# Shaping a minibinder against a YdhG-like domain-containing protein

The target, a YdhG-like domain-containing protein: MNKESVAKTIDEYIARFPDEIAIRLQKVRETIRGVAPDAEEGISYQIPVFKLHGPMVYFAGYRTHIGFYPTSSGIERFKEELSEFKIGRGTVRFPLNKEIPYDLIARITAFRYAENIAKKKQ

The starting minibinder, 71 residues long: EIILAELRMNFKEYKKLVKAVGKNKDVPDEVKKSMKEFVDIFPYELSDDSIVHVTFYIDEDGNERVRIYPN

In silico complex, binder last:
Amino acid sequence: MNKESVAKTIDEYIARFPDEIAIRLQKVRETIRGVAPDAEEGISYQIPVFKLHGPMVYFAGYRTHIGFYPTSSGIERFKEELSEFKIGRGTVRFPLNKEIPYDLIARITAFRYAENIAKKKQ
Amino acid sequence: EIILAELRMNFKEYKKLVKAVGKNKDVPDEVKKSMKEFVDIFPYELSDDSIVHVTFYIDEDGNERVRIYPN
Repeated sequence: MNKESVAKTIDEYIARFPDEIAIRLQKVRETIRGVAPDAEEGISYQIPVFKLHGPMVYFAGYRTHIGFYPTSSGIERFKEELSEFKIGRGTVRFPLNKEIPYDLIARITAFRYAENIAKKKQ
Repeated sequence: EIILAELRMNFKEYKKLVKAVGKNKDVPDEVKKSMKEFVDIFPYELSDDSIVHVTFYIDEDGNERVRIYPN
């Protein structure tokens, strides 16, 4: 017996959140999809992932923030623009009491997209 | 798929397991990579007492894999 089934799609994942968080998660998803329309979306570690020749970016919803995981290279490349946020090696937190920086997410995603494309060619 | 082990541990113990697995030459690199990546994804969302579920298994192609998720 499984209690609630684990979310298997990003649609299922987002549907489990309150509307005010779900709206922002959906916009993050659409931002990433717009930059990388050929990336495959899915679930890993029970959170959303977009893959293009391996993982490209992850994101997750929490009660007070959205976690965005563009890997360590994405964090390093954009470290100055991310300085106002709480960052780790490969992750950044975007508080829900501020506007989510969708344009920054798009630019970081474009960097990761290009990185993964370049690795495939080599 | 063939289940090799199903483990439930706190995040402190999980981080120790990641180090031990990293030293084990018989563990595939892809498994090691996944286990380390989990730590980098959740550094602020999990405390040392948070529960982590880990399943080591052999997939249908015969490859060793790992499935990891927080409680």

The site combines target strand residues I47, Y58, H65, Y69 and R93 with loops carrying Y45, Q46, P55, Y62, K86 to R89, and T91. It is rich in tyrosines and basic side chains. The binder meets it mainly through its second helix, from S34 to E45, where every change below lies. I68 and Y69 of the binder's third strand also rest against target Y45 and Q46, respectively.

All structures and binding effects here come from computation, not measurement.

## 1. I41W and Y44R

Binder I41 sits among target Y45, Y58 and Y69. Binder Y44 lies against target K86, I87, G88, T91 and R93 and hydrogen-bonds to the I87 backbone. The variant carrying I41W and Y44R is predicted to lose much of its affinity.

The model finds no reliable bound pose. Tryptophan may crowd the tyrosines, and arginine may be repelled by its basic neighbors, but the effects cannot be separated.

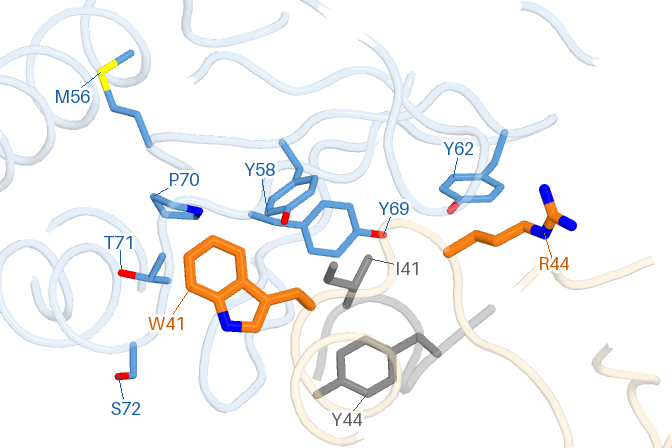
I41W and Y44R are laid onto the earlier pose, with old side chains gray, new ones orange, and target residues, including Y58, Y62 and Y69, blue. Here and below, any dashes link polar atoms that lie close in one sampled model; the text follows the consensus of the predictions, so the two can differ.

## 2. E45I

Binder E45 rests on target Y62 and hydrogen-bonds to target H65. Applied to the best design so far, still the starting sequence, E45I strongly disfavors predicted binding.

The binder can no longer be placed with confidence. Isoleucine's side chain cannot hydrogen-bond, so losing the link to H65 is a plausible cause.

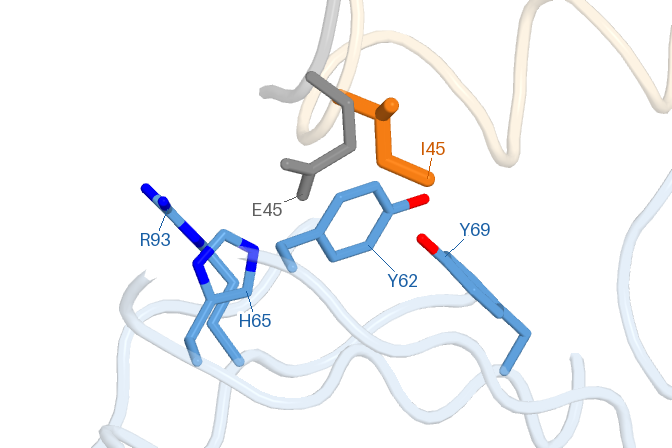
E45I is overlaid on the earlier pose beside target Y62, H65, Y69 and R93.

## 3. D40N

Binder D40 forms a salt bridge with target R89, and D40N keeps its shape while removing its charge. What this produces in the model is far weaker binding.

No dependable pose emerges. Because the two side chains are so close in size, the result suggests that the negative charge facing R89 matters.

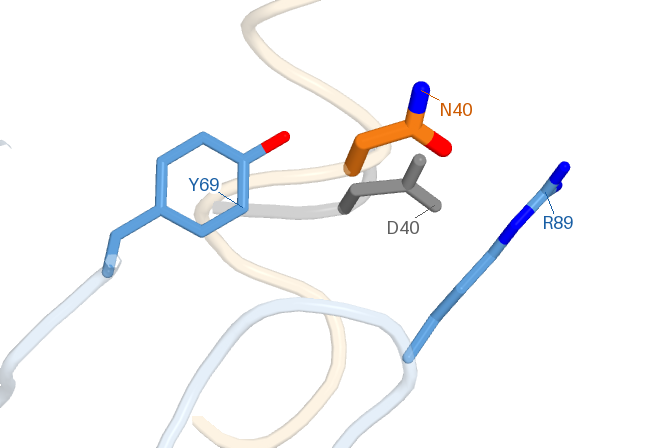
D40N is shown with target Y69 and R89.

## 4. E45Y

E45Y puts an aromatic ring where the binder's glutamate meets target Y62 and H65. Predicted affinity following this change turns out much lower.

The new contacts are uncertain. Tyrosine can hydrogen-bond, but its hydroxyl sits at the end of a rigid ring that may be too large here.

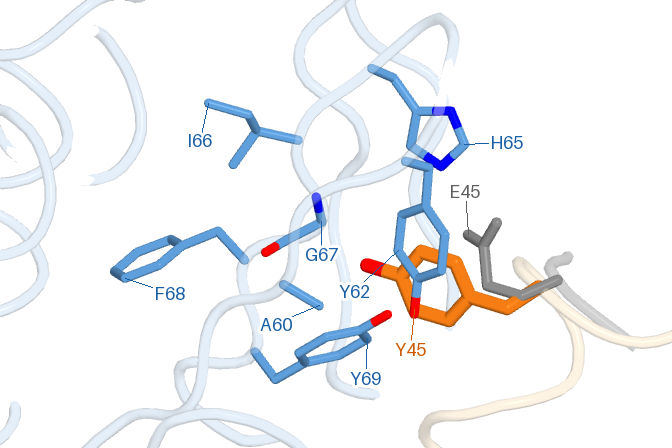
E45Y is superimposed on the earlier pose near target Y62, H65, F68 and Y69.

## 5. Y44L

Y44L shrinks the binder side chain that lies along target K86 to G88, T91 and R93 and bonds to the I87 backbone. This variant is predicted to gain a great deal of affinity.

Leucine keeps the same packing partners. The hydrogen bond to I87 goes, the backbone of L44 forms one with target R93, and binder E37 now touches target P55. A compact nonpolar side chain probably lets the helix settle better against the loop. Y44L is carried forward.

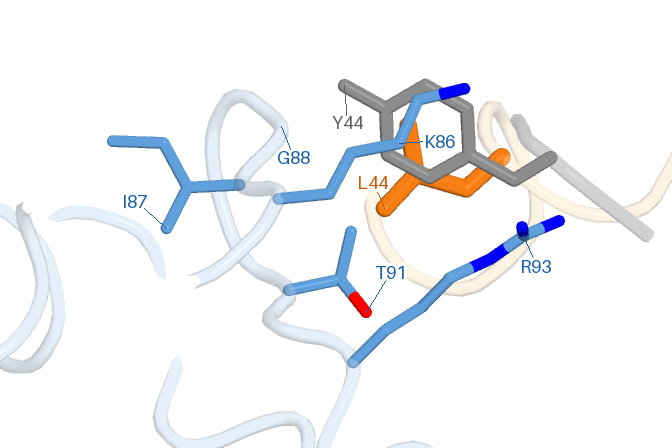
Y44L is shown against target K86, I87, G88, T91 and R93.

## 6. F42W

Binder F42 leans on target Y45 and I47. Applied to the best design so far, F42W is computed to disfavor binding heavily.

The model settles on no clear complex. Tryptophan preserves the aromatic character, so its larger double ring may simply not fit.

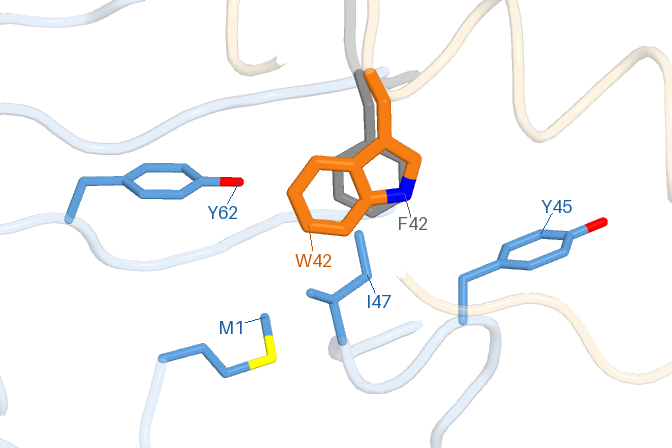
F42W appears with target M1, Y45, I47 and Y62.

## 7. F38K and E45M

Binder F38 touches target Y45. In the best design so far, binder E45 contacts target Y62 and H65, hydrogen-bonds to H65 and also forms a salt bridge with target R93. Together, F38K and E45M produce much weaker predicted binding.

There is no trustworthy pose to inspect. Lysine gives up an aromatic surface and methionine gives up polar bonding, and either could account for the loss.

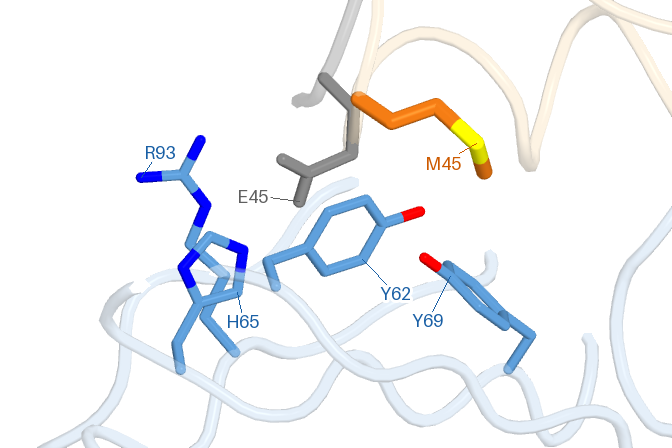
E45M is laid onto the earlier pose near target Y62, H65, Y69 and R93.

## 8. P43A and E45Q

P43A replaces the binder proline that touches target T91, while E45Q neutralizes the glutamate facing target Y62, H65 and R93. Computed affinity following the pair turns out higher.

A43 makes no lasting contact with the target. Q45 keeps the packing and the hydrogen bond to H65 but lacks the salt bridge. Binder E37 trades target P55 for Y69, and binder L44 stops packing against R93. These contacts do not readily explain the gain, though alanine generally suits a helix better than proline. Both changes are carried forward, and this candidate alone cannot credit either.

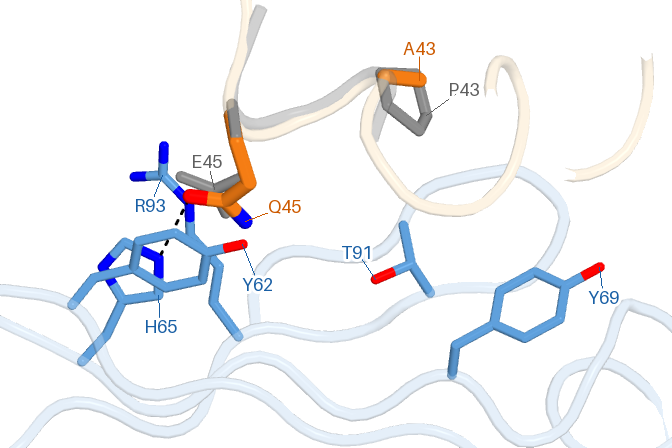
P43A and E45Q are shown with target Y62, H65, Y69, T91 and R93.

## 9. I41Q

I41Q makes the binder residue nestled among target Y45, Y58 and Y69 polar. The variant is expected to lose affinity sharply.

No convincing bound arrangement is found. The tyrosine rings probably need a nonpolar partner, since an amide would have to shed water there and might find no hydrogen bonds in return.

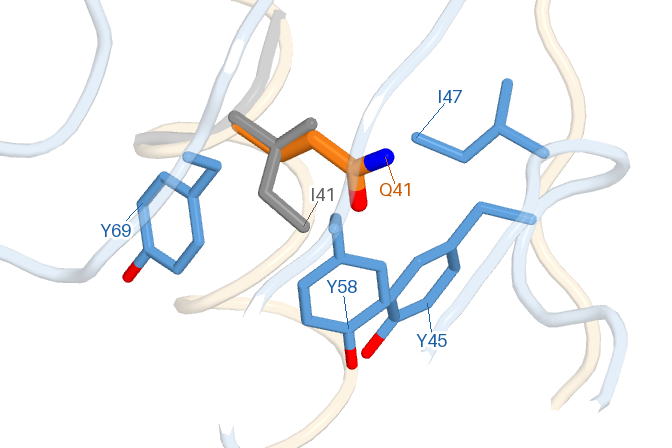
I41Q is overlaid on the earlier pose among target Y45, I47, Y58 and Y69.

## 10. L44N

Binder L44 lies against target K86, I87, G88 and T91, with its backbone bonded to R93. Applied to the best design so far, L44N strongly disfavors modelled binding.

Asparagine keeps the backbone bond and adds a hydrogen bond to T91, but packs only against G88. Binder E37 also loses touch with target Y69. The added polar bond apparently cannot repay the lost nonpolar contact.

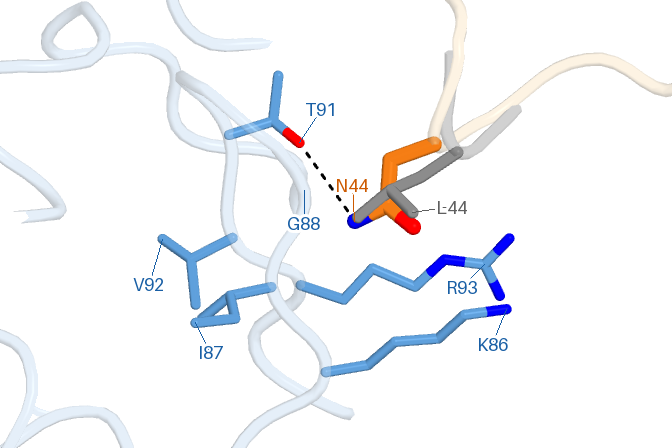
L44N is shown beside target K86 to G88 and T91 to R93.

## 11. L44F

L44F offers the same target patch, K86 to G88 and T91, a larger nonpolar side chain. What it produces is far weaker predicted binding.

Phenylalanine retains K86, I87, G88 and the backbone bond, but packs against target R93 instead of T91. Binder E37 again loses target Y69. With tyrosine also faring worse than leucine, a flat ring seems a poor match for this loop.

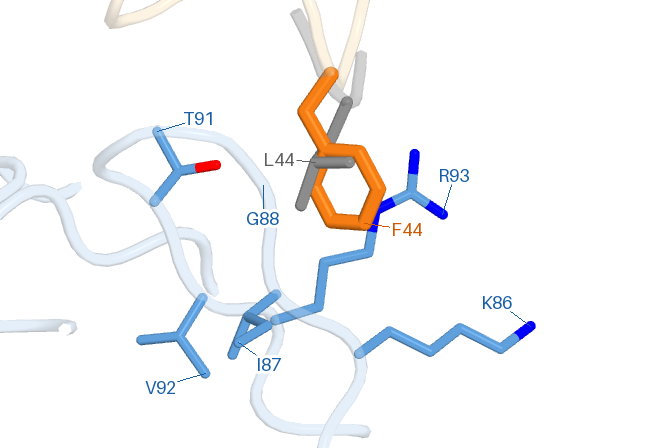
L44F appears with target K86 to G88 and T91 to R93.

## 12. F38R

F38R puts a positive charge where the binder's phenylalanine meets target Y45. Modelled affinity turns out much lower.

The binder's placement becomes uncertain. Arginine can stack on aromatic rings, but this contact seems to prefer an uncharged, nonpolar partner, which also fits the candidate containing F38K.

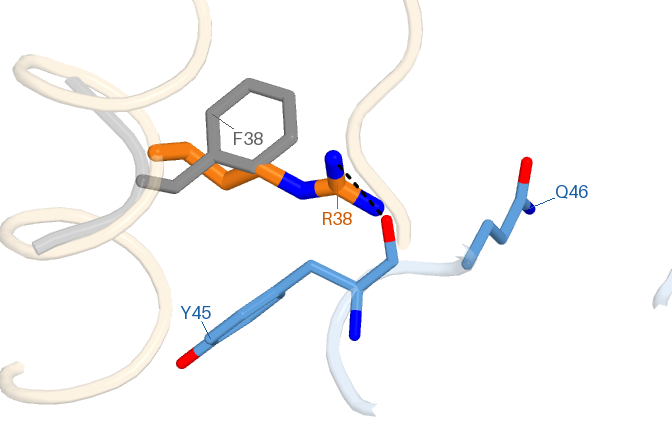
F38R is shown next to target Y45 and Q46.

## 13. I41F

I41F keeps the binder residue facing target Y45, Y58 and Y69 nonpolar but makes it aromatic. This variant suffers a large loss of predicted affinity.

The model gives no firm pose. Read alongside I41Q, the result suggests that the space between the tyrosines selects for shape as well as hydrophobicity.

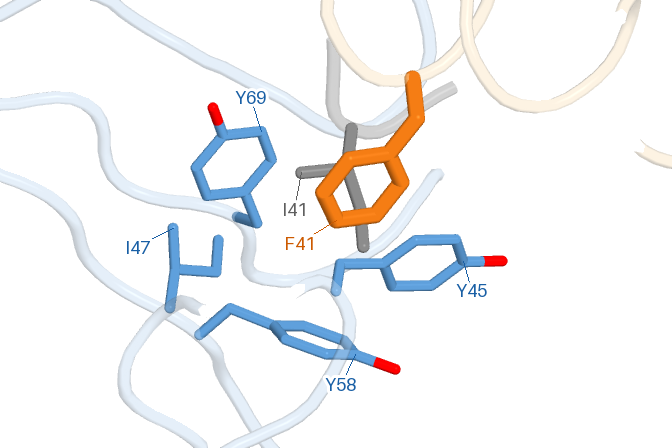
I41F is shown among target Y45, I47, Y58 and Y69.

## 14. I41W and L44Y

I41W enlarges the binder residue within the target's tyrosine cluster, and L44Y restores the original ring beside target K86 to G88 and T91. Applied to the best design so far, the pair is predicted to disfavor binding greatly.

No contacts can be assigned reliably. Tyrosine at 44 has already fared worse than leucine, so tryptophan's share is unknown, although I41F suggests that bulk at 41 is also costly.

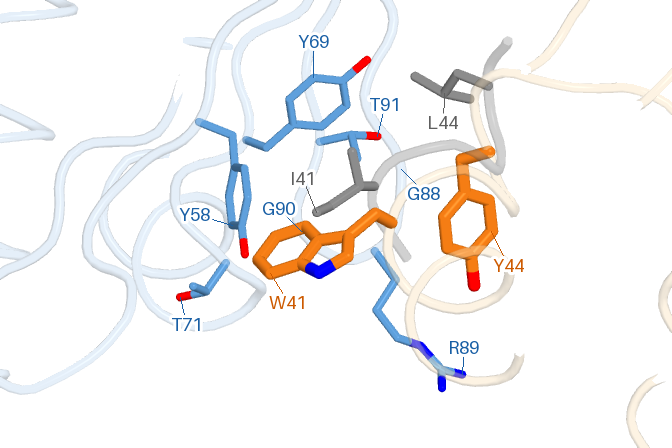
I41W and L44Y appear with target residues including Y58, Y69, G88, R89 and T91.

## 15. Q45E

Binder Q45 touches target Y62 and H65 and hydrogen-bonds to the histidine. Restoring its charge with Q45E produces tighter predicted binding.

Glutamate keeps those contacts and regains the salt bridge to target R93, the likely source of the improvement. Q45E is carried forward. The design now differs from candidate 5 only by P43A, which points to alanine as the helpful change in candidate 8.

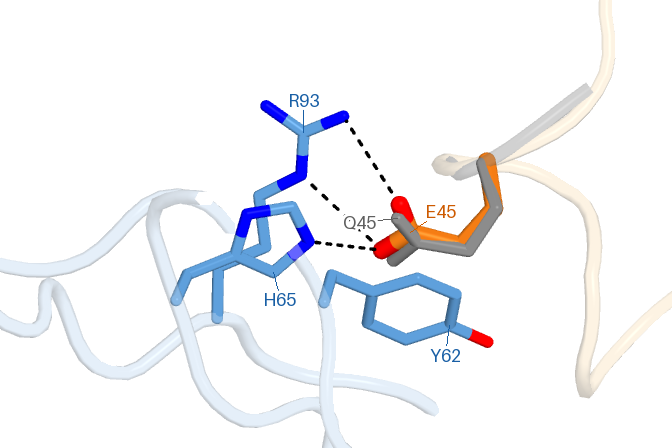
Q45E is shown with target Y62, H65 and R93.

## 16. E37I and D40L

Binder E37 hydrogen-bonds to target Y45 and Y58 and lies against them and Y69. Binder D40 now rests on target Y69 and R89 while holding its salt bridge. Predicted affinity following E37I and D40L turns out far lower.

I37 still touches Y45 and Y58, and L40 still touches R89, but the hydrogen bonds, the salt bridge and their contacts with Y69 are gone. Nonpolar contact seems a poor substitute, though each change's share is unresolved.

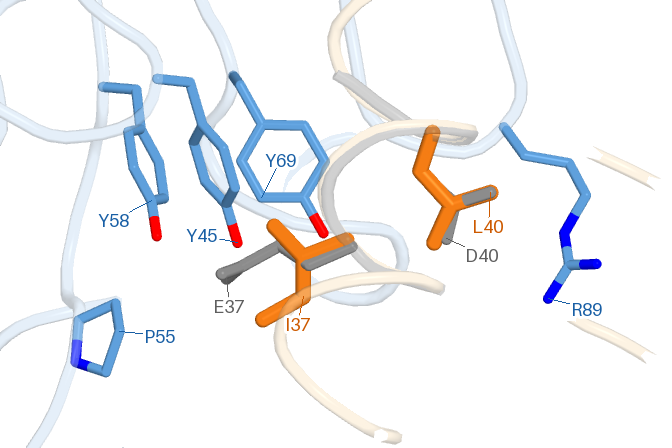
E37I and D40L are shown with target Y45, P55, Y58, Y69 and R89.

## 17. E37P and F42I

E37P replaces the binder glutamate bonded to target Y45 and Y58, and F42I removes the ring resting on target Y45 and I47. The variant is computed to lose much of its affinity.

P37 only grazes target Y45 and Y69, and I42 merely brushes target Y62. Proline cannot make glutamate's hydrogen bonds and may distort the helix, while isoleucine may lack phenylalanine's reach. Either or both could be responsible.

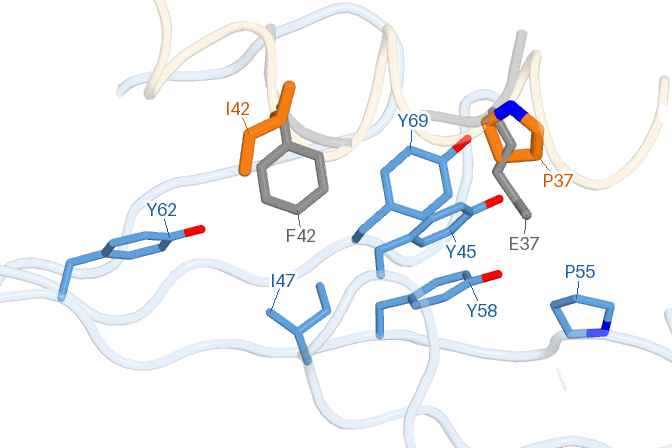
E37P and F42I appear with target Y45, I47, P55, Y58, Y62 and Y69.

## What this target wants from a binder

The best design overall is candidate 15: EIILAELRMNFKEYKKLVKAVGKNKDVPDEVKKSMKEFVDIFALELSDDSIVHVTFYIDEDGNERVRIYPN

It carries P43A and Y44L, with position 45 back at its original glutamate. It is predicted to bind far better than the starting design, and its interface is modelled with confidence.

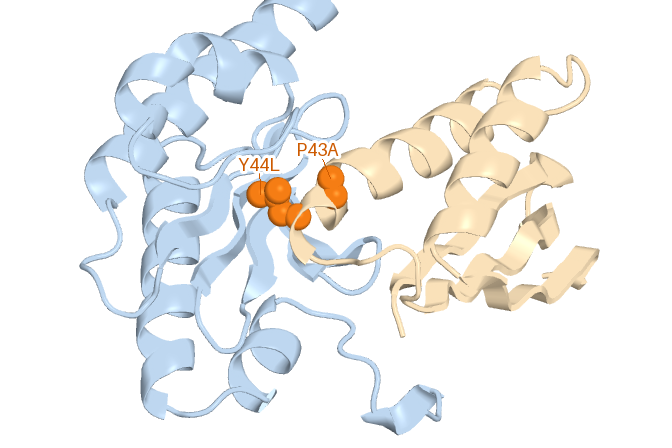
The final complex shows the target in pale blue and the binder in pale orange, with the side chains changed by P43A and Y44L as orange spheres.

The predictions favor a helix with a closely fitted nonpolar center: binder F38 against target Y45, binder I41 among target Y45, Y58 and Y69, and binder F42 against target Y45 and I47. At binder position 44 they favor a medium-sized aliphatic side chain, leucine, along the target's K86 to G88 loop. At 43 they prefer alanine to proline, even without steady target contact.

Around that center they favor acidic residues: binder D40 paired with target R89, and binder E45 with target H65 and R93. Binder E37, bonded to target Y45 and Y58, also looks worth keeping, although it is never changed alone.

The changes to avoid, by these predictions, are a positive charge at binder position 38, loss of the charge at 40, a polar or aromatic residue at 41 or 44, a larger ring at 42, and a nonpolar or aromatic residue at 45.